User: How does a nanobody grip a mostly helical surface where glutamates and glutamines surround a few hydrophobic side chains? The target is an AIG1-type G domain-containing protein from Cyprinoidei.

Target: MEEDLRIVLLGKTRSGKSSSGNTILGRNVFIVSNYAGPTTRQCLKERTTTGANDISVIDTPGLFHTAMSEKHLKAEIEKSLQMSAPGAHVFLLVIRLGRFTEEEKNTVKWIQENFGEDVKRFTMLLFTGADHLNKPLEEFLQENHELQTLVADYEGRYHAFNNVENNDQAQVNELLEKINNSVVEINKGYYTTEMFKKTQRKTFMIKLLKIIGVLTLTYVLYKKGRFWQKVTYICKQSY

Starting nanobody: QVQLQESGGGLVQAGGSLRLSCAASGNTISTSVMGWYRQAPGKEREFVAAIPWDGSTKYADSVKGRFTISRDNAKNTVYLQMNSLKPEDTAVYYCASLIGTYWGQGTQVTVSS

Here is the predicted structure of the unmutated complex.
Amino acid sequence: MEEDLRIVLLGKTRSGKSSSGNTILGRNVFIVSNYAGPTTRQCLKERTTTGANDISVIDTPGLFHTAMSEKHLKAEIEKSLQMSAPGAHVFLLVIRLGRFTEEEKNTVKWIQENFGEDVKRFTMLLFTGADHLNKPLEEFLQENHELQTLVADYEGRYHAFNNVENNDQAQVNELLEKINNSVVEINKGYYTTEMFKKTQRKTFMIKLLKIIGVLTLTYVLYKKGRFWQKVTYICKQSY
Amino acid sequence: QVQLQESGGGLVQAGGSLRLSCAASGNTISTSVMGWYRQAPGKEREFVAAIPWDGSTKYADSVKGRFTISRDNAKNTVYLQMNSLKPEDTAVYYCASLIGTYWGQGTQVTVSS
Repeated sequence: MEEDLRIVLLGKTRSGKSSSGNTILGRNVFIVSNYAGPTTRQCLKERTTTGANDISVIDTPGLFHTAMSEKHLKAEIEKSLQMSAPGAHVFLLVIRLGRFTEEEKNTVKWIQENFGEDVKRFTMLLFTGADHLNKPLEEFLQENHELQTLVADYEGRYHAFNNVENNDQAQVNELLEKINNSVVEINKGYYTTEMFKKTQRKTFMIKLLKIIGVLTLTYVLYKKGRFWQKVTYICKQSY
Repeated sequence: QVQLQESGGGLVQAGGSLRLSCAASGNTISTSVMGWYRQAPGKEREFVAAIPWDGSTKYADSVKGRFTISRDNAKNTVYLQMNSLKPEDTAVYYCASLIGTYWGQGTQVTVSS
């Protein structure tokens, strides 16, 4: 009854996230669009129908989608984590090659801030769009210092998909082997909705403490300013 | 073709120190993300530390504050300084390029209690 592996897809709009889900499942169940405008507005869970492993894939809304507020996005992420109950074994952070911009870097930062530091050990990078490169993938990665740093941040846990040839079982089997060896067997556990909620509460508390700190500093500077005003006033009257 | 040769492993008492070295040949490491992994008996190979081209460092939680990764690009060599060693650190240590699957042959580190 319970799946052998529960995968949650994360990524920016147009990263190849939903296409990668279809490649993993070996069938076209997630809607994919090449046009501007959102295709994934709600989380969807799909499950393998054949094969040796019982795998579920949860597709999420694209991060930083302009038609969706941050509050709505967080609600959908929480829903995706509930769909992955008792928890997600792995997150695939999908990144389209050739378009690693400030927006993609902000996506990575947003995930760490909102999911917490522990999310990294449950996360593997999944690069898409390698078929559009004019050189081998690994040569491209070695020439891109920002992607090198990203790979190091995720402890070398990465894989690449060619979603044009989504019937290629070899790339899927290799991904599943990497997930098992570098994530599932290392962690012996999963990322839960409670872990996400705990991070949300911690992030809120940190923001509150920073606001209190700014207000305290502002008050101190205000009091210091009034002290010097009084000193100046006294000196002018002594004249 | 990049080849990686580890050295510096051995037997050490708990609380002791070792320095592992990884000499690279066939290509320069100055533009690569280099790292160390380890494999204890009956366990999967696990990440220990990484050093990207810019010298920033990343560490597994289990070794933070005790291990230091560094590189000497002139010698085409990566180092792992291991301090305050524990019996749990006993493993075969592998030098690796994190981009591309290039591994050394490994060097045994044994920490006695």

Advisor: It has to cover the nonpolar patches while satisfying the polar groups it buries. Every structure here is computed, and every verdict on binding comes from a prediction, not a measurement. Numbering is sequential, not by an antibody scheme; the target residues discussed run from Glu138 upward, and lower numbers belong to the binder.

User: The first step is D54E/L98D. Asp54 in CDR2 grazes the target's Thr149, and Leu98 in CDR3 rests against Gly156. What happens?

Advisor: The variant ranks far lower, with no reliable binding pose, so the starting design remains the current lead. A carboxylate at 98 may be costly to bury near the target's Glu155, though the two mutations cannot be separated.

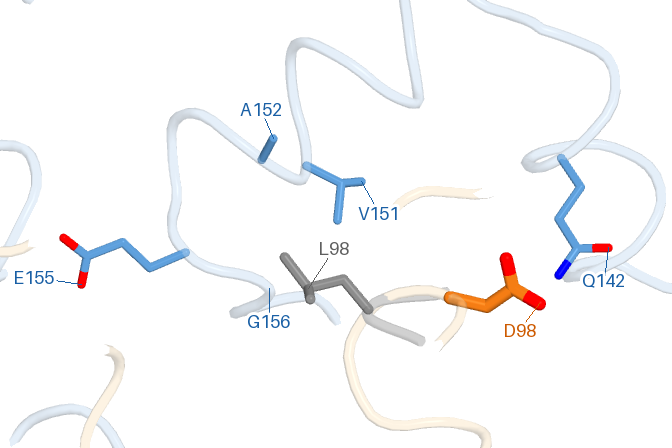
L98D is overlaid on the earlier pose near Glu155 and Gly156, with the old side chain gray, the new one orange and target residues blue. Throughout, dashed lines are the polar contacts of just the one model drawn; the discussion ignores those that don't recur across predictions.

User: What about V33L? Val33 in CDR1 lies against the target's Gln148 and Ala152.

Advisor: It is expected to enhance affinity and becomes the current lead. Leu33 keeps those contacts and reaches Val151, while the binder's Trp53 gains a backbone hydrogen bond to Gln148. The longer side chain probably covers the helix's nonpolar face more fully.

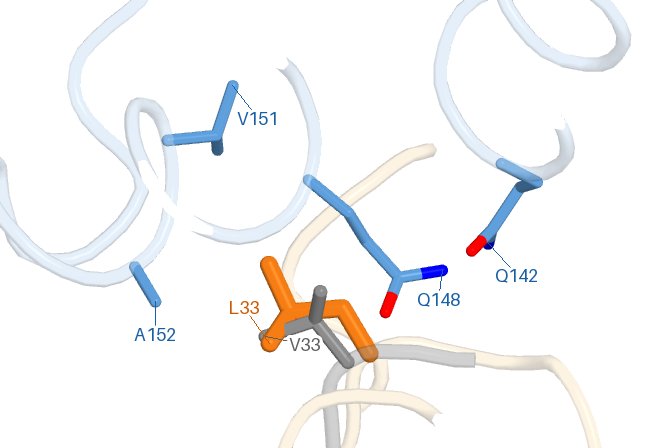
V33L is shown with target Gln142, Gln148, Val151 and Ala152.

User: Next is A50Y/I99V. Ala50 in CDR2 just brushes Ala152, while Ile99 in CDR3 contacts Glu138, Leu141 and Gln142.

Advisor: This is expected to be a much weaker binder, and its placement is uncertain. Tyrosine may crowd the helix, or valine may leave a gap beside Leu141.

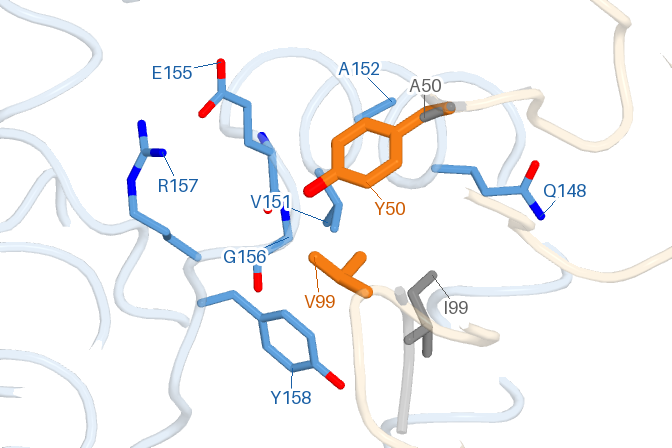
I99V and A50Y are superimposed on the earlier pose near target Val151, Ala152 and Tyr158.

User: And T31D/A50V/K58H/I99H? Besides those two positions, it changes Thr31 in CDR1, whose backbone hydrogen-bonds to Gln148, and Lys58 in CDR2, which touches Ala152 and forms a salt bridge with Asp153.

Advisor: It ranks far below the current lead, without a dependable pose. Removing the lysine's charge and placing a polar ring near Leu141 are both plausible costs, but neither is isolated.

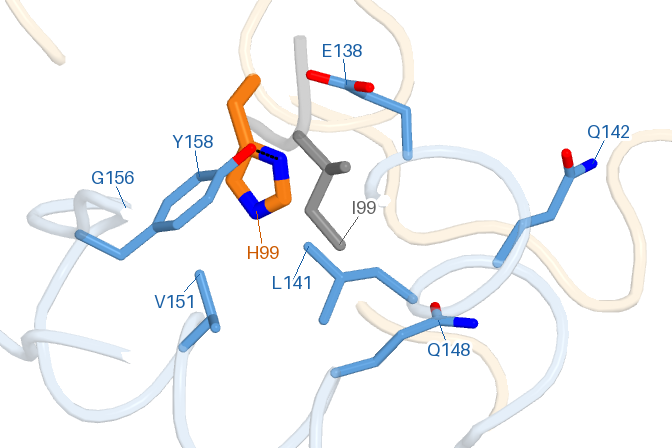
I99H appears among target Glu138, Leu141, Gln142 and Tyr158.

User: A50T/S56W/S97K/I99V also changes Ala50 and Ile99. Ser56 in CDR2 has no lasting target contact, and Ser97 in CDR3 skims Gln142.

Advisor: The set is expected to reduce affinity sharply, and no convincing complex emerges. Like A50Y/I99V, it enlarges residue 50 and shortens residue 99, so a shared cause is possible, although the added tryptophan or lysine could also interfere.

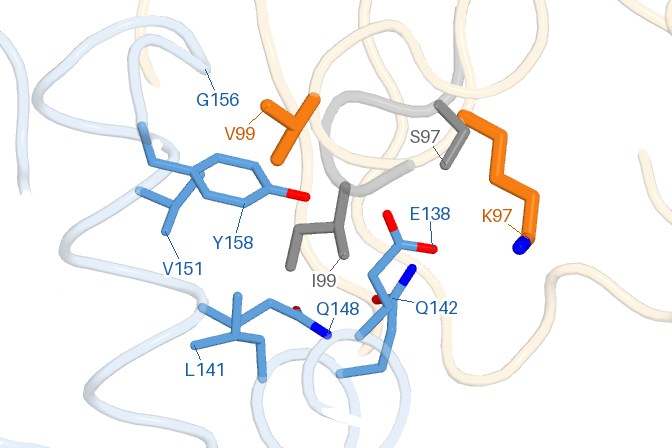
I99V and S97K are laid over the earlier pose near target Glu138, Leu141 and Gln142.

User: How does L33T/K58L/L98R/G100S fare? Leu33 covers Gln148, Val151 and Ala152, Lys58 pairs with Asp153, Leu98 meets Gly156, and the backbone of Gly100 in CDR3 hydrogen-bonds to Tyr158.

Advisor: It ranks much lower, with no trustworthy docking. Threonine presumably gives up the reach that leucine provides, but the other mutations also alter contacting residues and may share the blame.

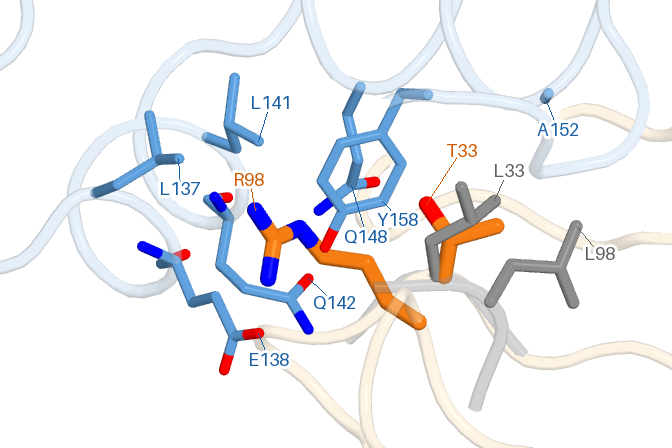
L98R and L33T are placed on the earlier pose near target Glu138, Leu141 and Gln148.

User: Consider S32V/A50G/P52R/W53T. Ser32 in CDR1 lightly touches Gln142 and Gln148, Ala50 brushes Ala152, and Pro52 grazes Gln148 and Ala152. Trp53 leans on His145 and Gln148 and makes its backbone bond.

Advisor: A far weaker binder is expected, and the pose is unresolved. Exchanging a compact, rigid proline for arginine while adding a flexible glycine might reshape CDR2.

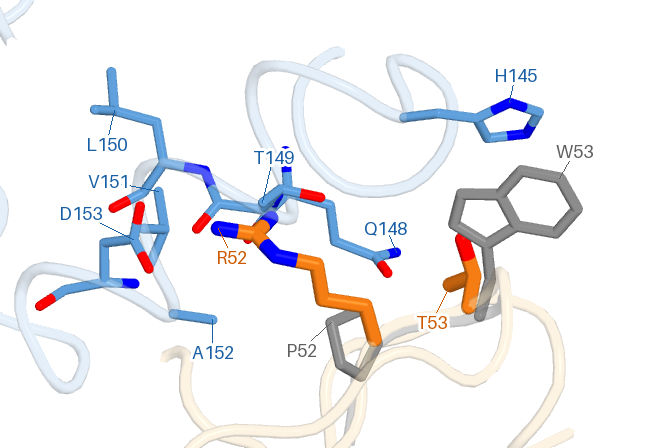
P52R and W53T are overlaid on the earlier pose beside target His145, Gln148 and Ala152.

User: What of T31S/L33R/S56I/I99M? Thr31 bonds to Gln148, Leu33 covers Val151 and its neighbors, Ser56 is free, and Ile99 sits by Glu138, Leu141 and Gln142.

Advisor: This too ranks far lower and lacks a credible pose. Arginine seems poorly suited to the nonpolar Val151 and Ala152, though it is only one suspect.

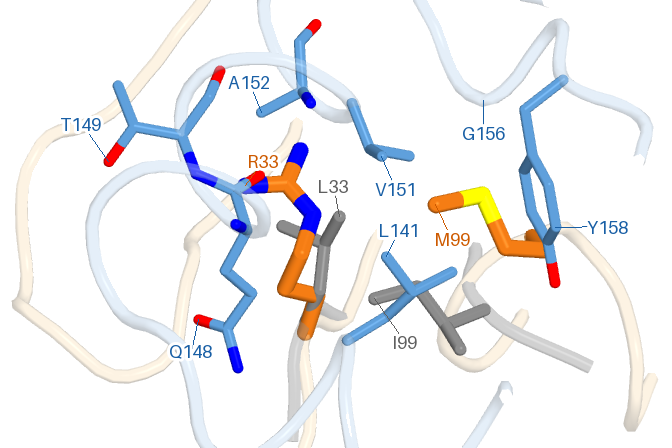
I99M and L33R are superimposed on the earlier pose near target Leu141, Val151 and Ala152.

User: Then I99L alone, at that same contact with Glu138, Leu141 and Gln142?

Advisor: It is expected to reduce affinity, so the V33L design stays the current lead. Leu99 retains Leu141 and Gln142, leaves Glu138, and reaches Val151 and Tyr158. Its backbone takes over the Tyr158 hydrogen bond from Gly100. These contacts do not clearly explain the drop, but the two isomers differ in branching, which suggests that shape matters here.

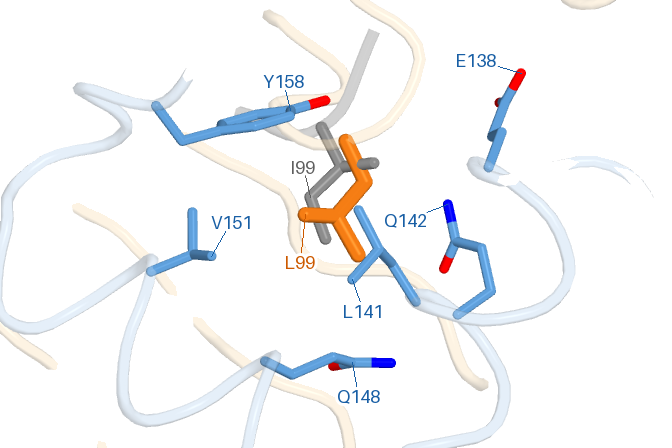
I99L is shown with target Glu138, Leu141, Val151 and Tyr158.

User: Now W53S/T101P. Trp53 lies against His145 and Gln148, with a backbone bond to the latter, and Thr101 in CDR3 makes no persistent contact.

Advisor: The pair ranks higher and is carried forward. Ser53 keeps the backbone bond and adds a side-chain hydrogen bond to Gln148. Pro101 stays off the target, but the binder's Tyr102 now hydrogen-bonds to Glu138. The hydroxyl may suit the glutamine, or proline may steady CDR3; either could account for the gain.

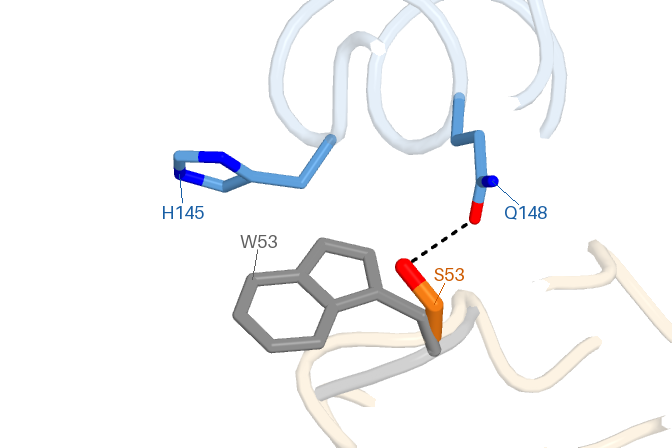
W53S is shown beside target His145 and Gln148.

User: What does S32P/P52S/K58R/G100K do? In the current lead, Ser32 skims Gln142 and Gln148, Pro52 contacts Gln148 and Ala152, Lys58 touches Ala152 and Asp153, and Gly100 bonds to Tyr158.

Advisor: It is expected to reduce affinity greatly. Pro32 settles against both glutamines, Arg58 forms a salt bridge with Asp153, Lys100 meets Glu138, and Ile99 takes over the Tyr158 bond. However, Ser52 only grazes His145 and Gln148. Tyr102 loses its bond to Glu138, and the backbone bonds from Thr31 to Gln148 and from Leu33 to Gln142 disappear. Those losses probably outweigh the new charge pairing.

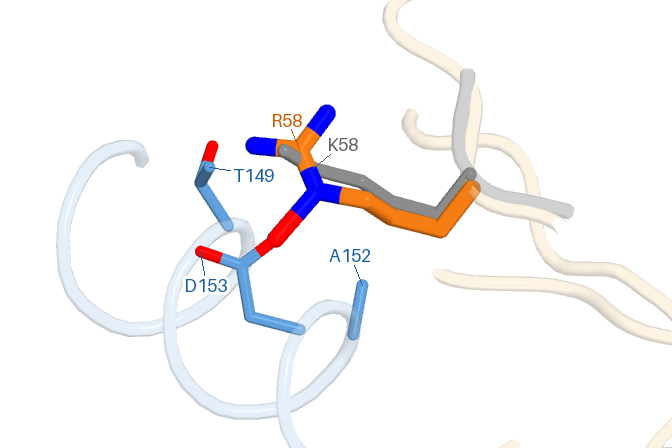
K58R is shown with target Thr149, Ala152 and Asp153.

User: And S53Y, replacing the serine that hydrogen-bonds to Gln148?

Advisor: It ranks about level with the current lead, which keeps its serine. Tyr53 rests on His145 without the Gln148 bonds, and Leu33 loses its backbone bond to Gln142. Ring contact may compensate, suggesting that this position can work in more than one way.

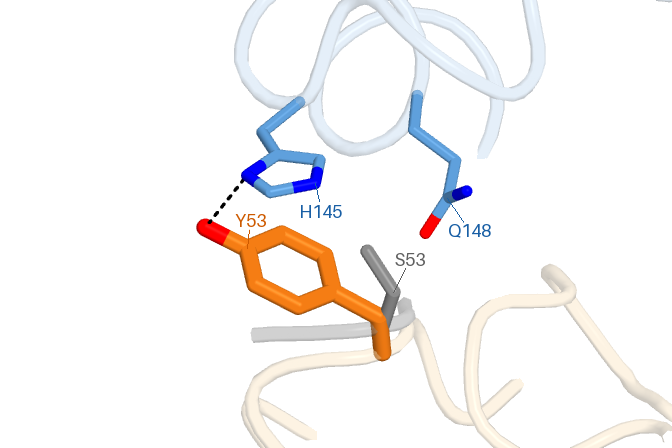
S53Y is shown beside target His145 and Gln148.

User: Take S32T/L33S/I99H/Y102G. Ser32 skims the two glutamines, Leu33 bonds to Gln142 and covers Gln148 and Val151, Ile99 touches Glu138, Leu141, Gln142 and Val151, and Tyr102 bonds to Glu138.

Advisor: The variant is expected to be a much weaker binder, with no settled pose. Both hydrophobic side chains over Val151 become polar, a likely cost alongside the loss of the tyrosine's hydroxyl.

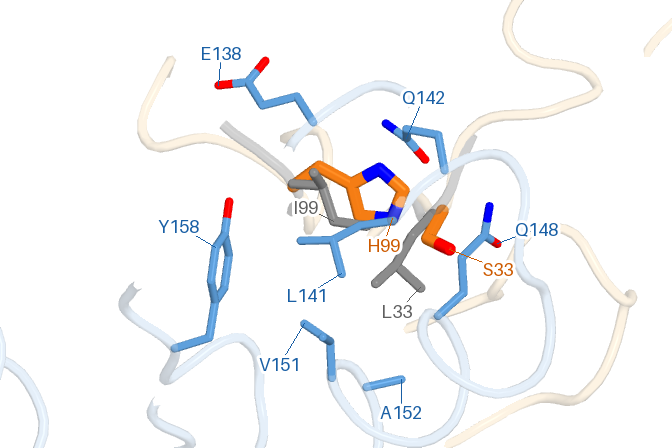
I99H and L33S are laid over the earlier pose near target Leu141, Gln148 and Val151.

User: How about T31Y/P52S/I99G/Y102K? Thr31 bonds to Gln148, Pro52 meets Gln148 and Ala152, Ile99 covers the Leu141 patch, and Tyr102 bonds to Glu138.

Advisor: It ranks far lower and cannot be placed reliably. Glycine would leave the patch uncovered, and P52S also appears in an earlier low-ranking set, but no single cause is established.

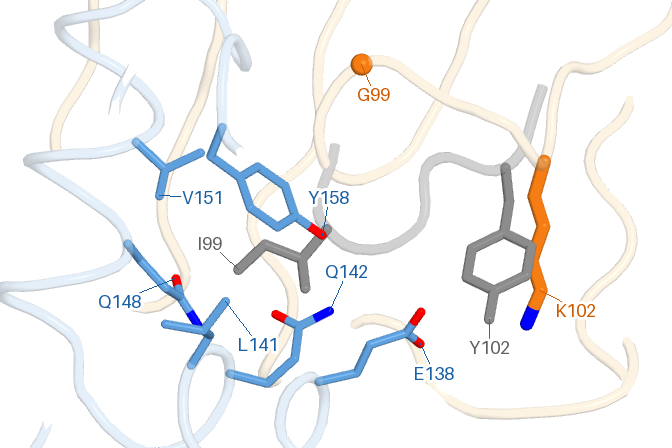
I99G and Y102K are placed on the earlier pose near target Glu138, Leu141 and Val151.

User: And T31N/L98I/I99F/P101D? Thr31 has its backbone bond to Gln148, Leu98 grazes Gly156 and Tyr158, Ile99 contacts Glu138, Leu141, Gln142 and Val151, and Pro101 touches nothing consistently.

Advisor: This set is expected to enhance affinity and becomes the current lead. Asn31 preserves the backbone bond, Ile98 lightly touches Val151, Gly156 and Tyr158, and Asp101 stays clear. Phe99 spans Leu141, Gln142, Gln148, Val151 and Tyr158, taking over the Tyr158 backbone bond from Gly100, while Tyr102 loses its bond to Glu138. Leucine makes a similar shift yet ranks lower, so the broader ring may fill the site better, though the accompanying mutations could contribute.

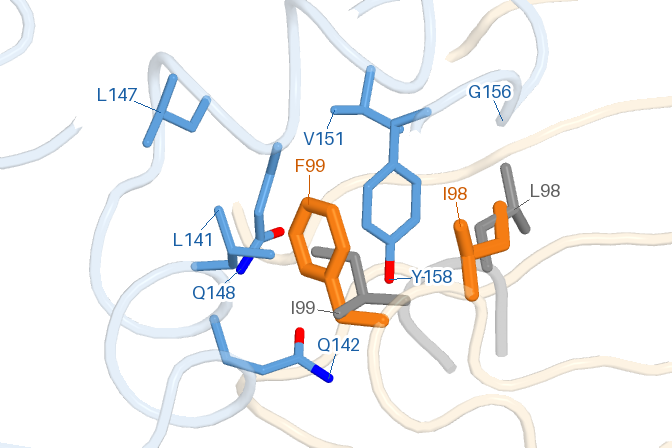
I99F and L98I are shown with target Leu141, Val151, Gly156 and Tyr158.

User: Which design is best overall?

Advisor: That last one, which differs from the start by T31N/V33L/W53S/L98I/I99F/T101D. It ranks far higher than the starting nanobody, and its interface is predicted with confidence.

Final nanobody: QVQLQESGGGLVQAGGSLRLSCAASGNTISNSLMGWYRQAPGKEREFVAAIPSDGSTKYADSVKGRFTISRDNAKNTVYLQMNSLKPEDTAVYYCASIFGDYWGQGTQVTVSS

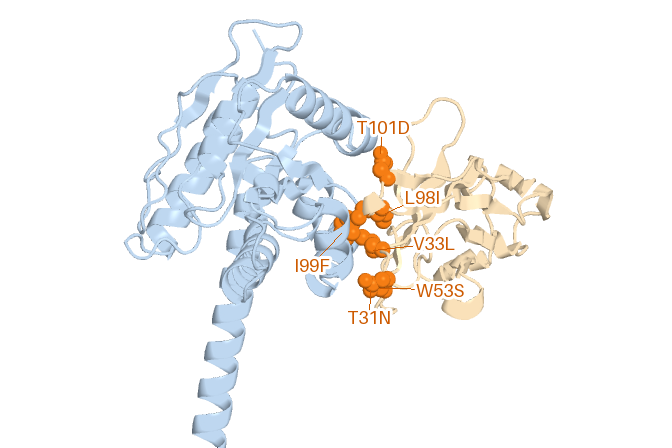
The whole final complex has the target in pale blue, the binder in pale orange and side chains that differ from the start as orange spheres.

User: So what does this target want from a binder?

Advisor: The predictions favor hydrophobic cover over the target's Leu141, Val151 and Tyr158. Leucine at binder position 33 is the one gain isolated by a single mutation. At 99, the best design has phenylalanine, and isoleucine outranks leucine.

Around that core, the favored design hydrogen-bonds to Gln148, Gln142 and Tyr158 through the backbones of residues 31, 33 and 99. Ser53 adds bonds to His145 and Gln148, though tyrosine ranks similarly. Compact Ala50 and Pro52 sit against Ala152, and Lys58 lies beside Asp153. From the framework, Tyr37 and Phe47 meet Glu155, and Glu44 touches Asn181 and Glu185.

The predictions disfavor polar or charged residues at 33, small or polar ones at 99, charge at 98, and replacing Ala50 or Pro52, although those warnings all come from combined mutations. A new salt bridge is not expected to rescue a design that gives up its surrounding hydrogen bonds.